Mutating a minibinder against Ribonuclease VapC

The target is Ribonuclease VapC: MDKGGEGEKPKVVVDASVAVKWVIPGEPWEEQAVALKDMVVSGEVEAYAPQLIMYEVASVILKAVLRGILKPSRGAEALRAFKDLGISIQAFDWDCAAEDLAAALETGLTIYDSVYLHLSRRLNCRLVTADGELEEKGRNVAEIVLLGDLKLQR

The starting binder is: YGNIKDPERARRAIHVLLWDAVVEKGLPEDIKEAAERVLKEQRDSPVEADDVERVADALERYMPEAAERLRYLARVIR

A model of the two together, with the target as the first chain:
């Protein structure tokens, strides 16, 4: 029986592969990405991410500018749009680093991907990703949903 | 977006929707530039509801849901 109505909003951890679609739209799964974005912006879903996502998104924006996909003057606006989505950014410390290393050793994923797995476990909520390798390698460590498979029911 | 009643939250949602217009494939460049001008003005001062509504009017034929949301949010910040 689902009791997540008025008292508790659905929570998800999102990674850079999802967040990039919200800032620089692209294929595939654009419809699912837009639907999740709307729920995050409206406050119907609480989205969480580690501080690492800020650098990952900035890196993608920089590449888009360098490749001519975005005008240089639009890079700051892209990052500001990301900030305004309302994702709750989670702090990082040495205890987090130790746990992230343990998760990376367990899964064979990079330390950077493991930061997301650990956050999902710590917050006891699903990790939503568009990265099939992360889902495949992390599925036995955390609850992961591919963006294309995400069903946003109330 | 109809559940957003706080002007500060409305302004953040406006930023997101204006950015959606800036990156929309196939949107005329003059409309993208109009949205971008409003985005840049918010750095220096609160966005004006009338400016948001003008962008919404320009978007109506291309992005009708976004236009509707922008008009609602403009009322929240007015």

All structures and binding effects here are computed, not measured, and may be mistaken.

Round 1. What happens on mutating the binder's histidine 15 to arginine, in helix 1?

Prediction: The mutation is predicted to be harmless, but brings no gain and is not kept. His15 hydrogen bonds to the target's Asp84, whereas arginine forms a salt bridge with it. Both rest against the aspartate, which seems to accept either partner.

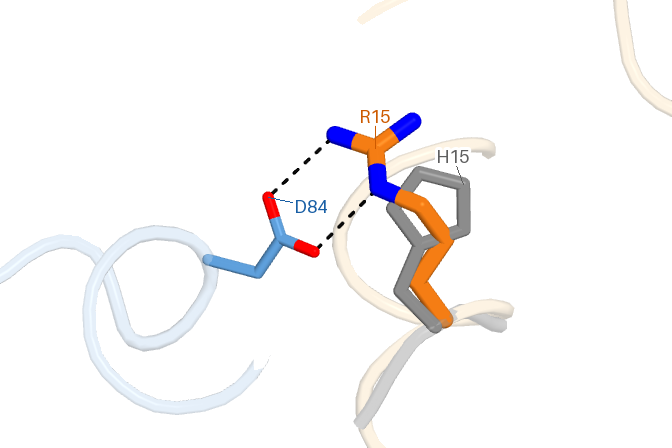
Histidine 15 to arginine beside target Asp84, with the old side chain gray, the new one orange and the target blue. Each close-up shows one of several predicted models, with close polar atoms joined by dashes; some don't hold up in repeat predictions, and the text doesn't count them.

Round 2. How does the binder fare with glutamate 33 to aspartate in helix 2, arginine 43 to proline in a loop, and arginine 69 to aspartate in helix 4?

Prediction: Computed binding goes down, so the starting design stays. Binder Arg43 and Arg69 give up salt bridges to target Glu77 and Asp38 respectively, while position 33 has no stable contact in either form. The lost charge pairs are plausible causes, though their shares cannot be separated.

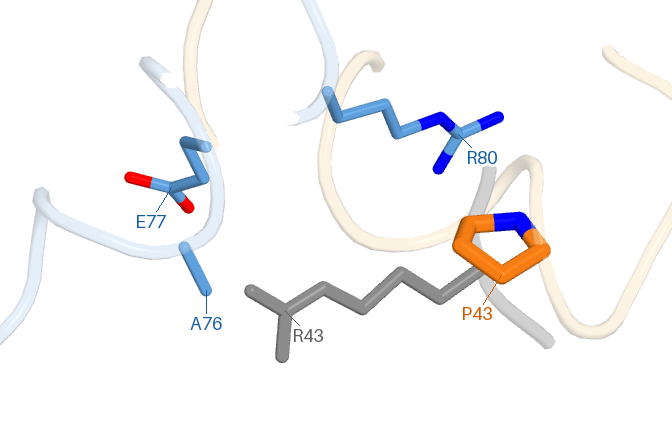
Arginine 43 to proline, with target Ala76, Glu77 and Arg80.

Round 3. What does arginine 69 to leucine do to the binder on its own?

Prediction: Predicted affinity is lower, and Arg69 stays. Leucine has no charge to pair with the target's Asp38 and finds no other lasting contact. This suggests that the salt bridge from helix 4 is useful.

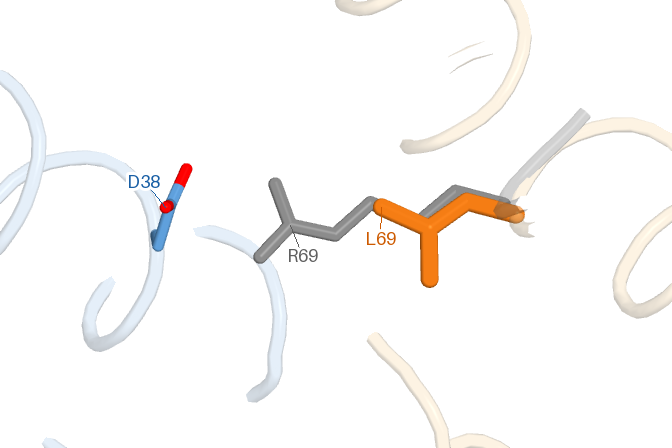
Arginine 69 to leucine, with target Asp38.

Round 4. What follows from mutating tryptophan 19 to arginine in the binder's first helix?

Prediction: Predicted affinity decreases sharply, and the mutation is dropped. Trp19 hydrogen bonds to the backbone of target Val23 and nestles among that residue, Leu70, Arg74, Glu77, Ala78 and Ala81. With arginine, the binder cannot be placed reliably. A flexible, charged chain is probably a poor substitute for a broad ring in this largely nonpolar pocket.

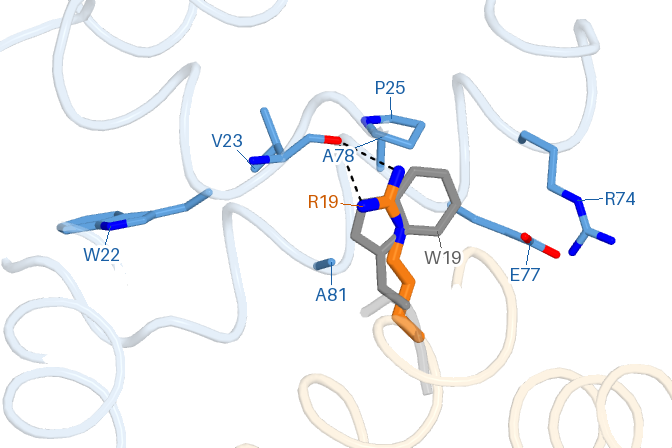
Tryptophan 19 to arginine, with target residues including Val23, Arg74, Glu77 and Ala81.

Round 5. Suppose the binder takes isoleucine 4 to valine in the opening loop, valine 16 to phenylalanine in helix 1, and glutamate 36 to tyrosine in helix 2. What results?

Prediction: The trio is predicted to be very harmful and is discarded. On the target, the original Ile4 touches Ser42, Val16 fits among Lys37, Val41, Asp84 and Leu85, and Glu36 pairs with Arg74. The new complex is too uncertain to interpret, but crowding by phenylalanine and the missing salt bridge could both contribute.

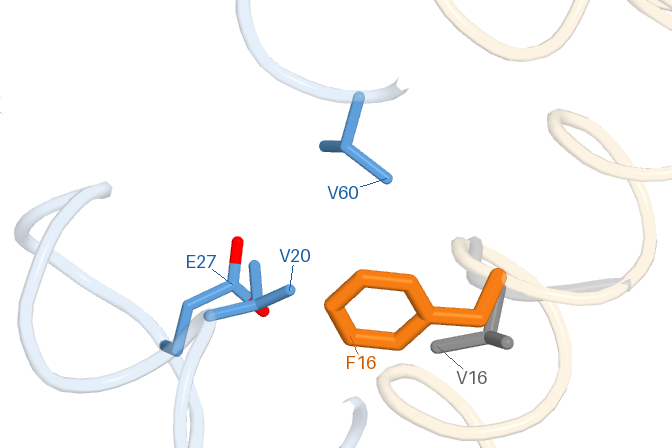
Valine 16 to phenylalanine, with the old binder overlaid on the new pose and target Val20, Glu27 and Val60.

Round 6. Does aspartate 20 to serine, in the binder's helix 1, make a difference?

Prediction: Predicted affinity is essentially unchanged, and Asp20 remains. Its salt bridge to target Lys37 becomes a hydrogen bond from the serine hydroxyl, so a neutral polar partner appears sufficient here.

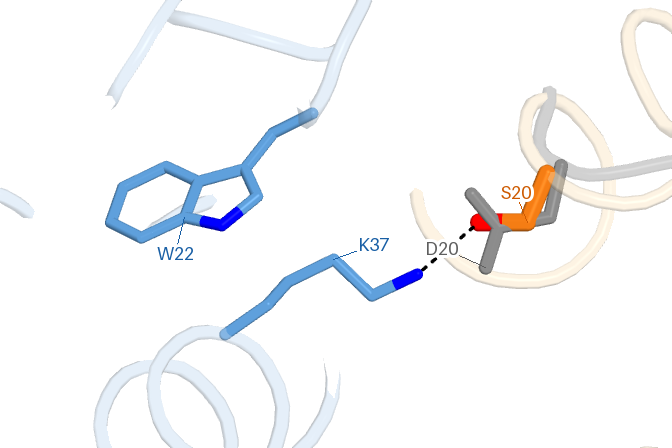
Aspartate 20 to serine, with target Trp22 and Lys37.

Round 7. What comes of combining arginine 12 to aspartate in helix 1, aspartate 20 to asparagine and arginine 43 to glycine in the binder?

Prediction: This design comes out far behind in the prediction and is set aside. No dependable arrangement emerges. Binder Arg12 originally lies against target Asp84, which might repel an aspartate, and the other two mutations remove the charges that pair with target Lys37 and Glu77. Since position 20 tolerates serine, its lost charge alone is an unlikely explanation.

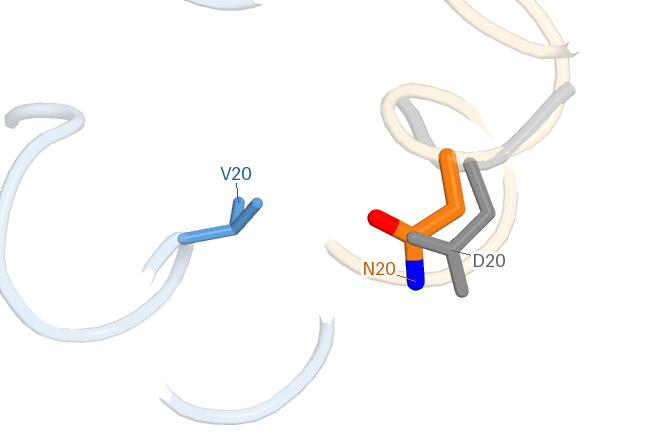
Aspartate 20 to asparagine, with the old binder overlaid on the new pose and target Val20.

Round 8. How does the binder respond to tyrosine 1 to phenylalanine at its N terminus, histidine 15 to arginine and arginine 69 to aspartate?

Prediction: Predicted affinity decreases, and the starting design stands. Target Asp38 loses both its hydrogen bond from binder Tyr1 and its salt bridge from Arg69. Phe1 still covers target Asp38 and Val41 and also reaches Ser42, while Arg15 pairs with target Asp84, but these apparently fail to compensate.

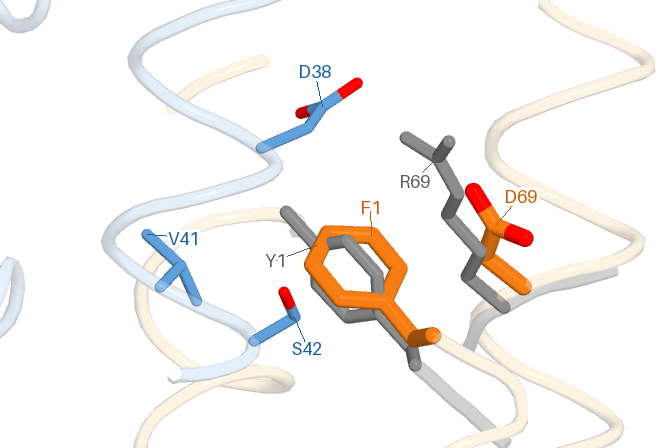
Tyrosine 1 to phenylalanine and arginine 69 to aspartate, with target Asp38, Val41 and Ser42.

Round 9. What about histidine 15 to arginine and valine 16 to leucine in the binder's first helix, with lysine 32 to glutamine in its second?

Prediction: Predicted affinity is higher, making this the best design so far. Leu16 trades target Lys37 for Ala81 while keeping Val41, Asp84 and Leu85. Arg15 bridges to target Asp84, and position 32 loses a glancing contact with target Arg74. Salt bridges from binder Glu29 to target Arg74 and binder Arg43 to target Glu77 also lapse. As Arg15 alone changes little, fuller hydrophobic packing by leucine is a reasonable explanation, though it is never tested separately.

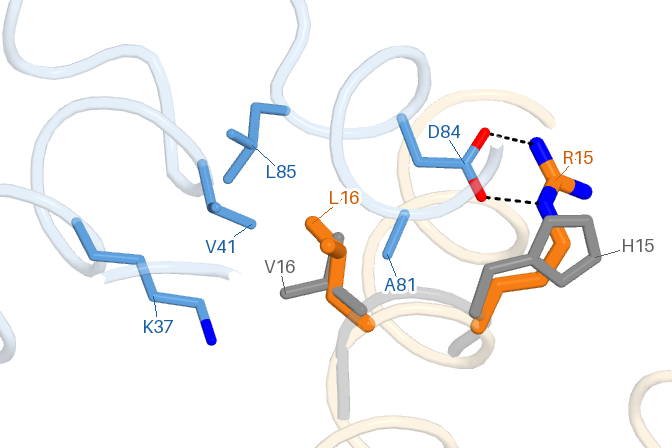
Valine 16 to leucine and histidine 15 to arginine, with target Lys37, Val41, Ala81, Asp84 and Leu85.

Round 10. Starting from that binder, what do arginine 15 to asparagine, leucine 16 to lysine and glutamate 36 to valine do?

Prediction: Computed binding goes down steeply, and none is kept. The binder's placement becomes uncertain. The mutations remove the charges that pair with target Asp84 and Arg74, and lysine would bring a charge to the nonpolar patch of target Val41, Ala81 and Leu85. Any of these could matter.

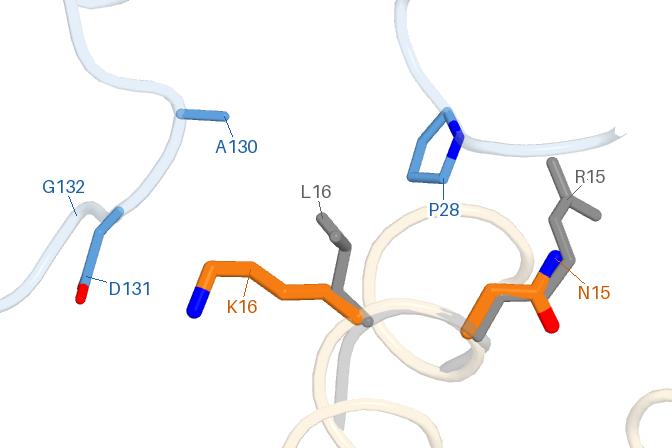
Leucine 16 to lysine and arginine 15 to asparagine, with the old binder overlaid on the new pose and target Pro28, Ala130, Asp131 and Gly132.

Round 11. What is the effect of glutamine 42 to tyrosine in the binder's helix 2?

Prediction: It is predicted to be helpful and joins the best design so far. Neither residue holds a contact with the target, so the effect may be indirect. Elsewhere, binder Arg9 settles against target Ser42, Lys40 hydrogen bonds to the backbone of target Ser73, and Arg43 regains target Glu77, while Asn3 loses its hydrogen bond to the target's Ser42 backbone.

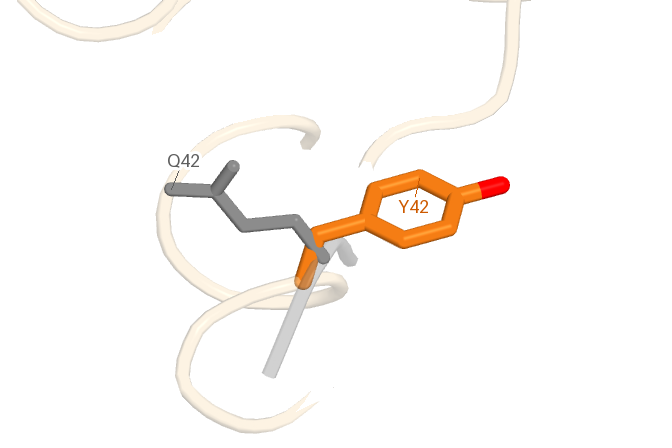
Glutamine 42 to tyrosine, with no target residue near enough to draw.

Round 12. How do three mutations in the binder's loops play out: glutamate 24 to lysine, arginine 43 to lysine and glutamate 48 to proline?

Prediction: Computed binding goes up, and all three are carried forward. The contacts do not readily explain it. Positions 24 and 48 have no stable target partner before or after. Lys43 gives up the salt bridge to target Glu77 and only grazes target Arg80, perhaps easing the repulsion that arginine meets there. Binder Trp19 also gains packing against target Val23.

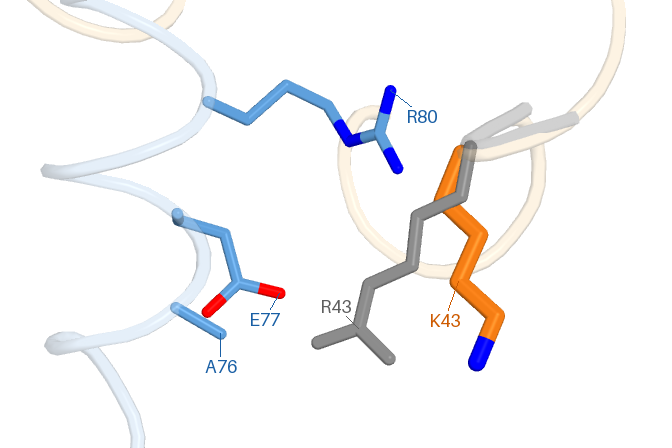
Arginine 43 to lysine, with target Ala76, Glu77 and Arg80.

Round 13. What does leucine 39 to phenylalanine do in the binder's second helix?

Prediction: It comes out behind in the prediction, so Leu39 stays. In the best design so far, leucine has no persistent target contact, whereas phenylalanine reaches target Glu77, Arg80 and Ala81. However, binder Trp19 loses touch with target Leu70 and Arg74. The new ring may win its contacts by disturbing a more valuable neighbor.

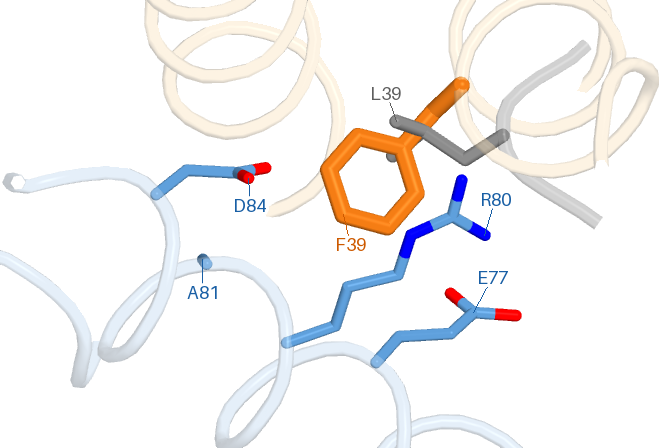
Leucine 39 to phenylalanine, with target Glu77, Arg80, Ala81 and Asp84.

Round 14. What if the binder's helix 1 carries arginine 9 to tryptophan, arginine 12 to histidine and tryptophan 19 to arginine?

Prediction: Predicted affinity is much lower, and the set is dropped. Arg9 and Arg12 normally hydrogen bond to the target backbone at Val41 and Asp84, and Trp19 fills its pocket. The variant yields no trustworthy complex. Arginine at 19 does comparable damage alone in round 4, so little can be learned about the other two.

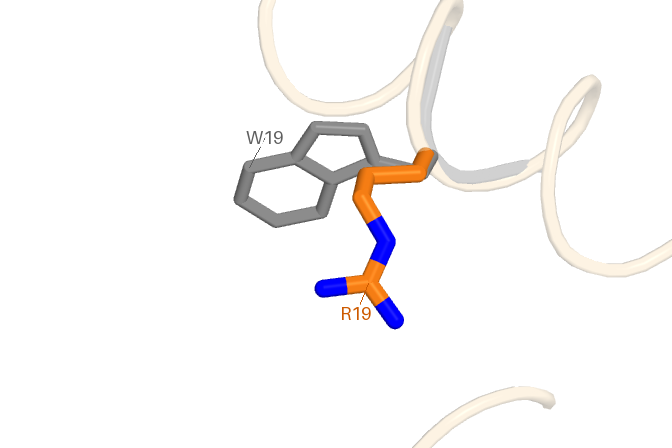
Tryptophan 19 to arginine, with the old binder overlaid on the new pose and no target residue near enough to draw.

Round 15. Where do asparagine 3 to aspartate in the opening loop, arginine 9 to leucine and glutamate 36 to aspartate leave the binder?

Prediction: They leave it far behind in the prediction and are not retained. Asp3 puts a negative charge near target Glu44, which asparagine only brushes. Leu9 still touches target Ser42 but cannot hydrogen bond to the target's Val41 backbone, and binder Tyr1 loses its bond to target Asp38. Asp36 preserves the bridge to target Arg74, so repulsion and lost hydrogen bonds seem the likelier causes.

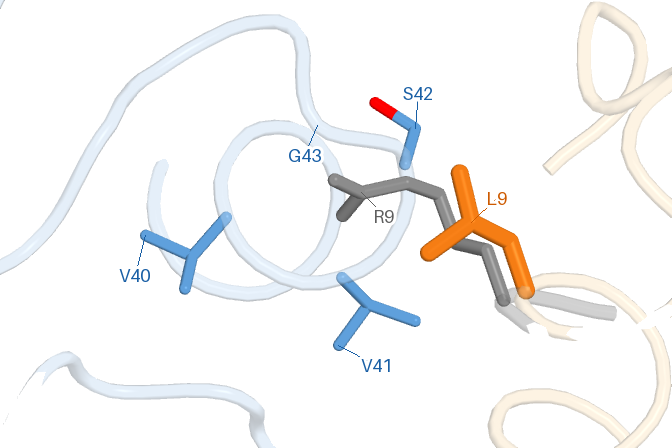
Arginine 9 to leucine, with target Val40, Val41, Ser42 and Gly43.

Round 16. What results from the binder mutations tyrosine 1 to phenylalanine, glutamate 29 to lysine in helix 2, and arginine 69 to leucine?

Prediction: Together they are predicted to be strongly harmful and are discarded. Phe1 keeps the ring's packing, but target Asp38 again loses both polar partners. Reversing the charge at 29 also breaks a salt bridge to target Lys71. The losses probably add up, since the drop is of a larger order than for Leu69 alone in the starting design.

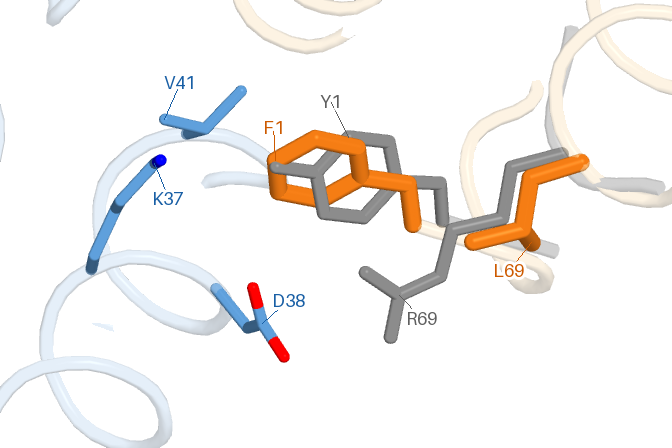
Tyrosine 1 to phenylalanine and arginine 69 to leucine, with target Lys37, Asp38 and Val41.

Round 17. How does the binder do with asparagine 3 to arginine, leucine 16 to alanine and lysine 43 to glycine?

Prediction: Predicted affinity decreases greatly, and the best design so far is unchanged. Alanine only skims target Val41 and Leu85, where leucine sits snugly and also reaches Ala81 and Asp84. Binder positions 3 and 43 have little contact to lose, which points tentatively to the underfilled patch, although glycine may also loosen its loop. New salt bridges from binder Asp44 to target Arg80 and Lys83 do not rescue the design.

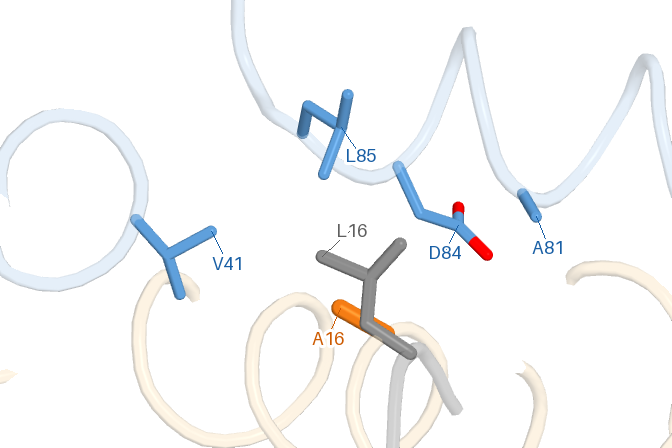
Leucine 16 to alanine, with target Val41, Ala81, Asp84 and Leu85.

Round 18. What happens with isoleucine 4 to histidine, arginine 12 to asparagine and tryptophan 19 to tyrosine in the binder?

Prediction: Computed binding goes down, and the mutations are not kept. Tyr19 preserves the hydrogen bond to the target's Val23 backbone and much of the packing, but misses target Leu70 and Arg74. His4 leaves target Ser42, Asn12 loses the backbone bond to target Asp84, and binder Tyr1 disengages. The blame cannot be divided, though tyrosine seems to suit the pocket better than arginine does.

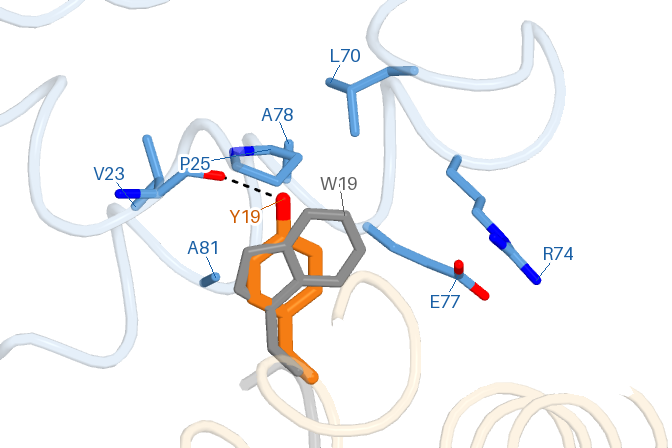
Tryptophan 19 to tyrosine, with target residues including Val23, Leu70, Arg74 and Ala81.

The best design overall comes from round 12, with a predicted affinity far higher than the start's and a confidently modelled interface. It carries Arg15, Leu16, Lys24, Gln32, Tyr42, Lys43 and Pro48.

Its sequence is: YGNIKDPERARRAIRLLLWDAVVKKGLPEDIQEAAERVLKEYKDSPVPADDVERVADALERYMPEAAERLRYLARVIR

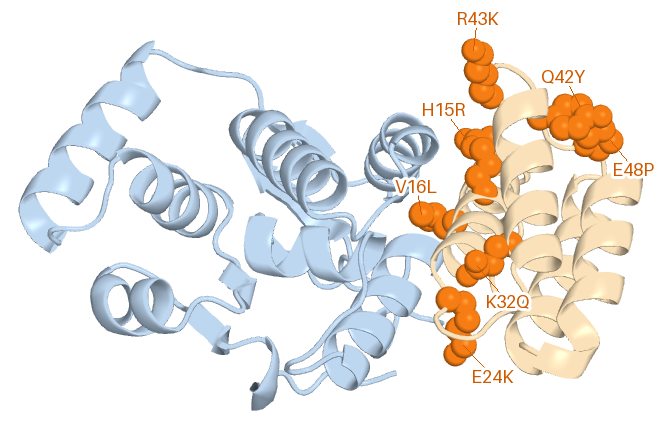
The final complex, with the target pale blue, the binder pale orange and the mutated side chains as orange spheres.

The predictions favor an interface built on the binder's first helix, with tryptophan at 19 in the pocket between target Val23 and Ala78, and a medium-sized aliphatic residue such as leucine at 16 against target Val41 and Leu85. Nearby polar positions allow some choice: histidine or arginine at 15 for target Asp84, and aspartate or serine at 20 for target Lys37.

Around that center, they favor Arg69 opposite target Asp38, and Tyr42 despite its lack of direct contact. Combined mutations give weaker support for hydrogen bond donors at binder positions 1, 9 and 12, and for acidic residues at 29 and 36 facing target Lys71 and Arg74. They argue against arginine at 19, phenylalanine at 39 and removing the positive charge at 69, and less certainly against a tiny, aromatic or charged residue at 16 or an acid beside target Glu44.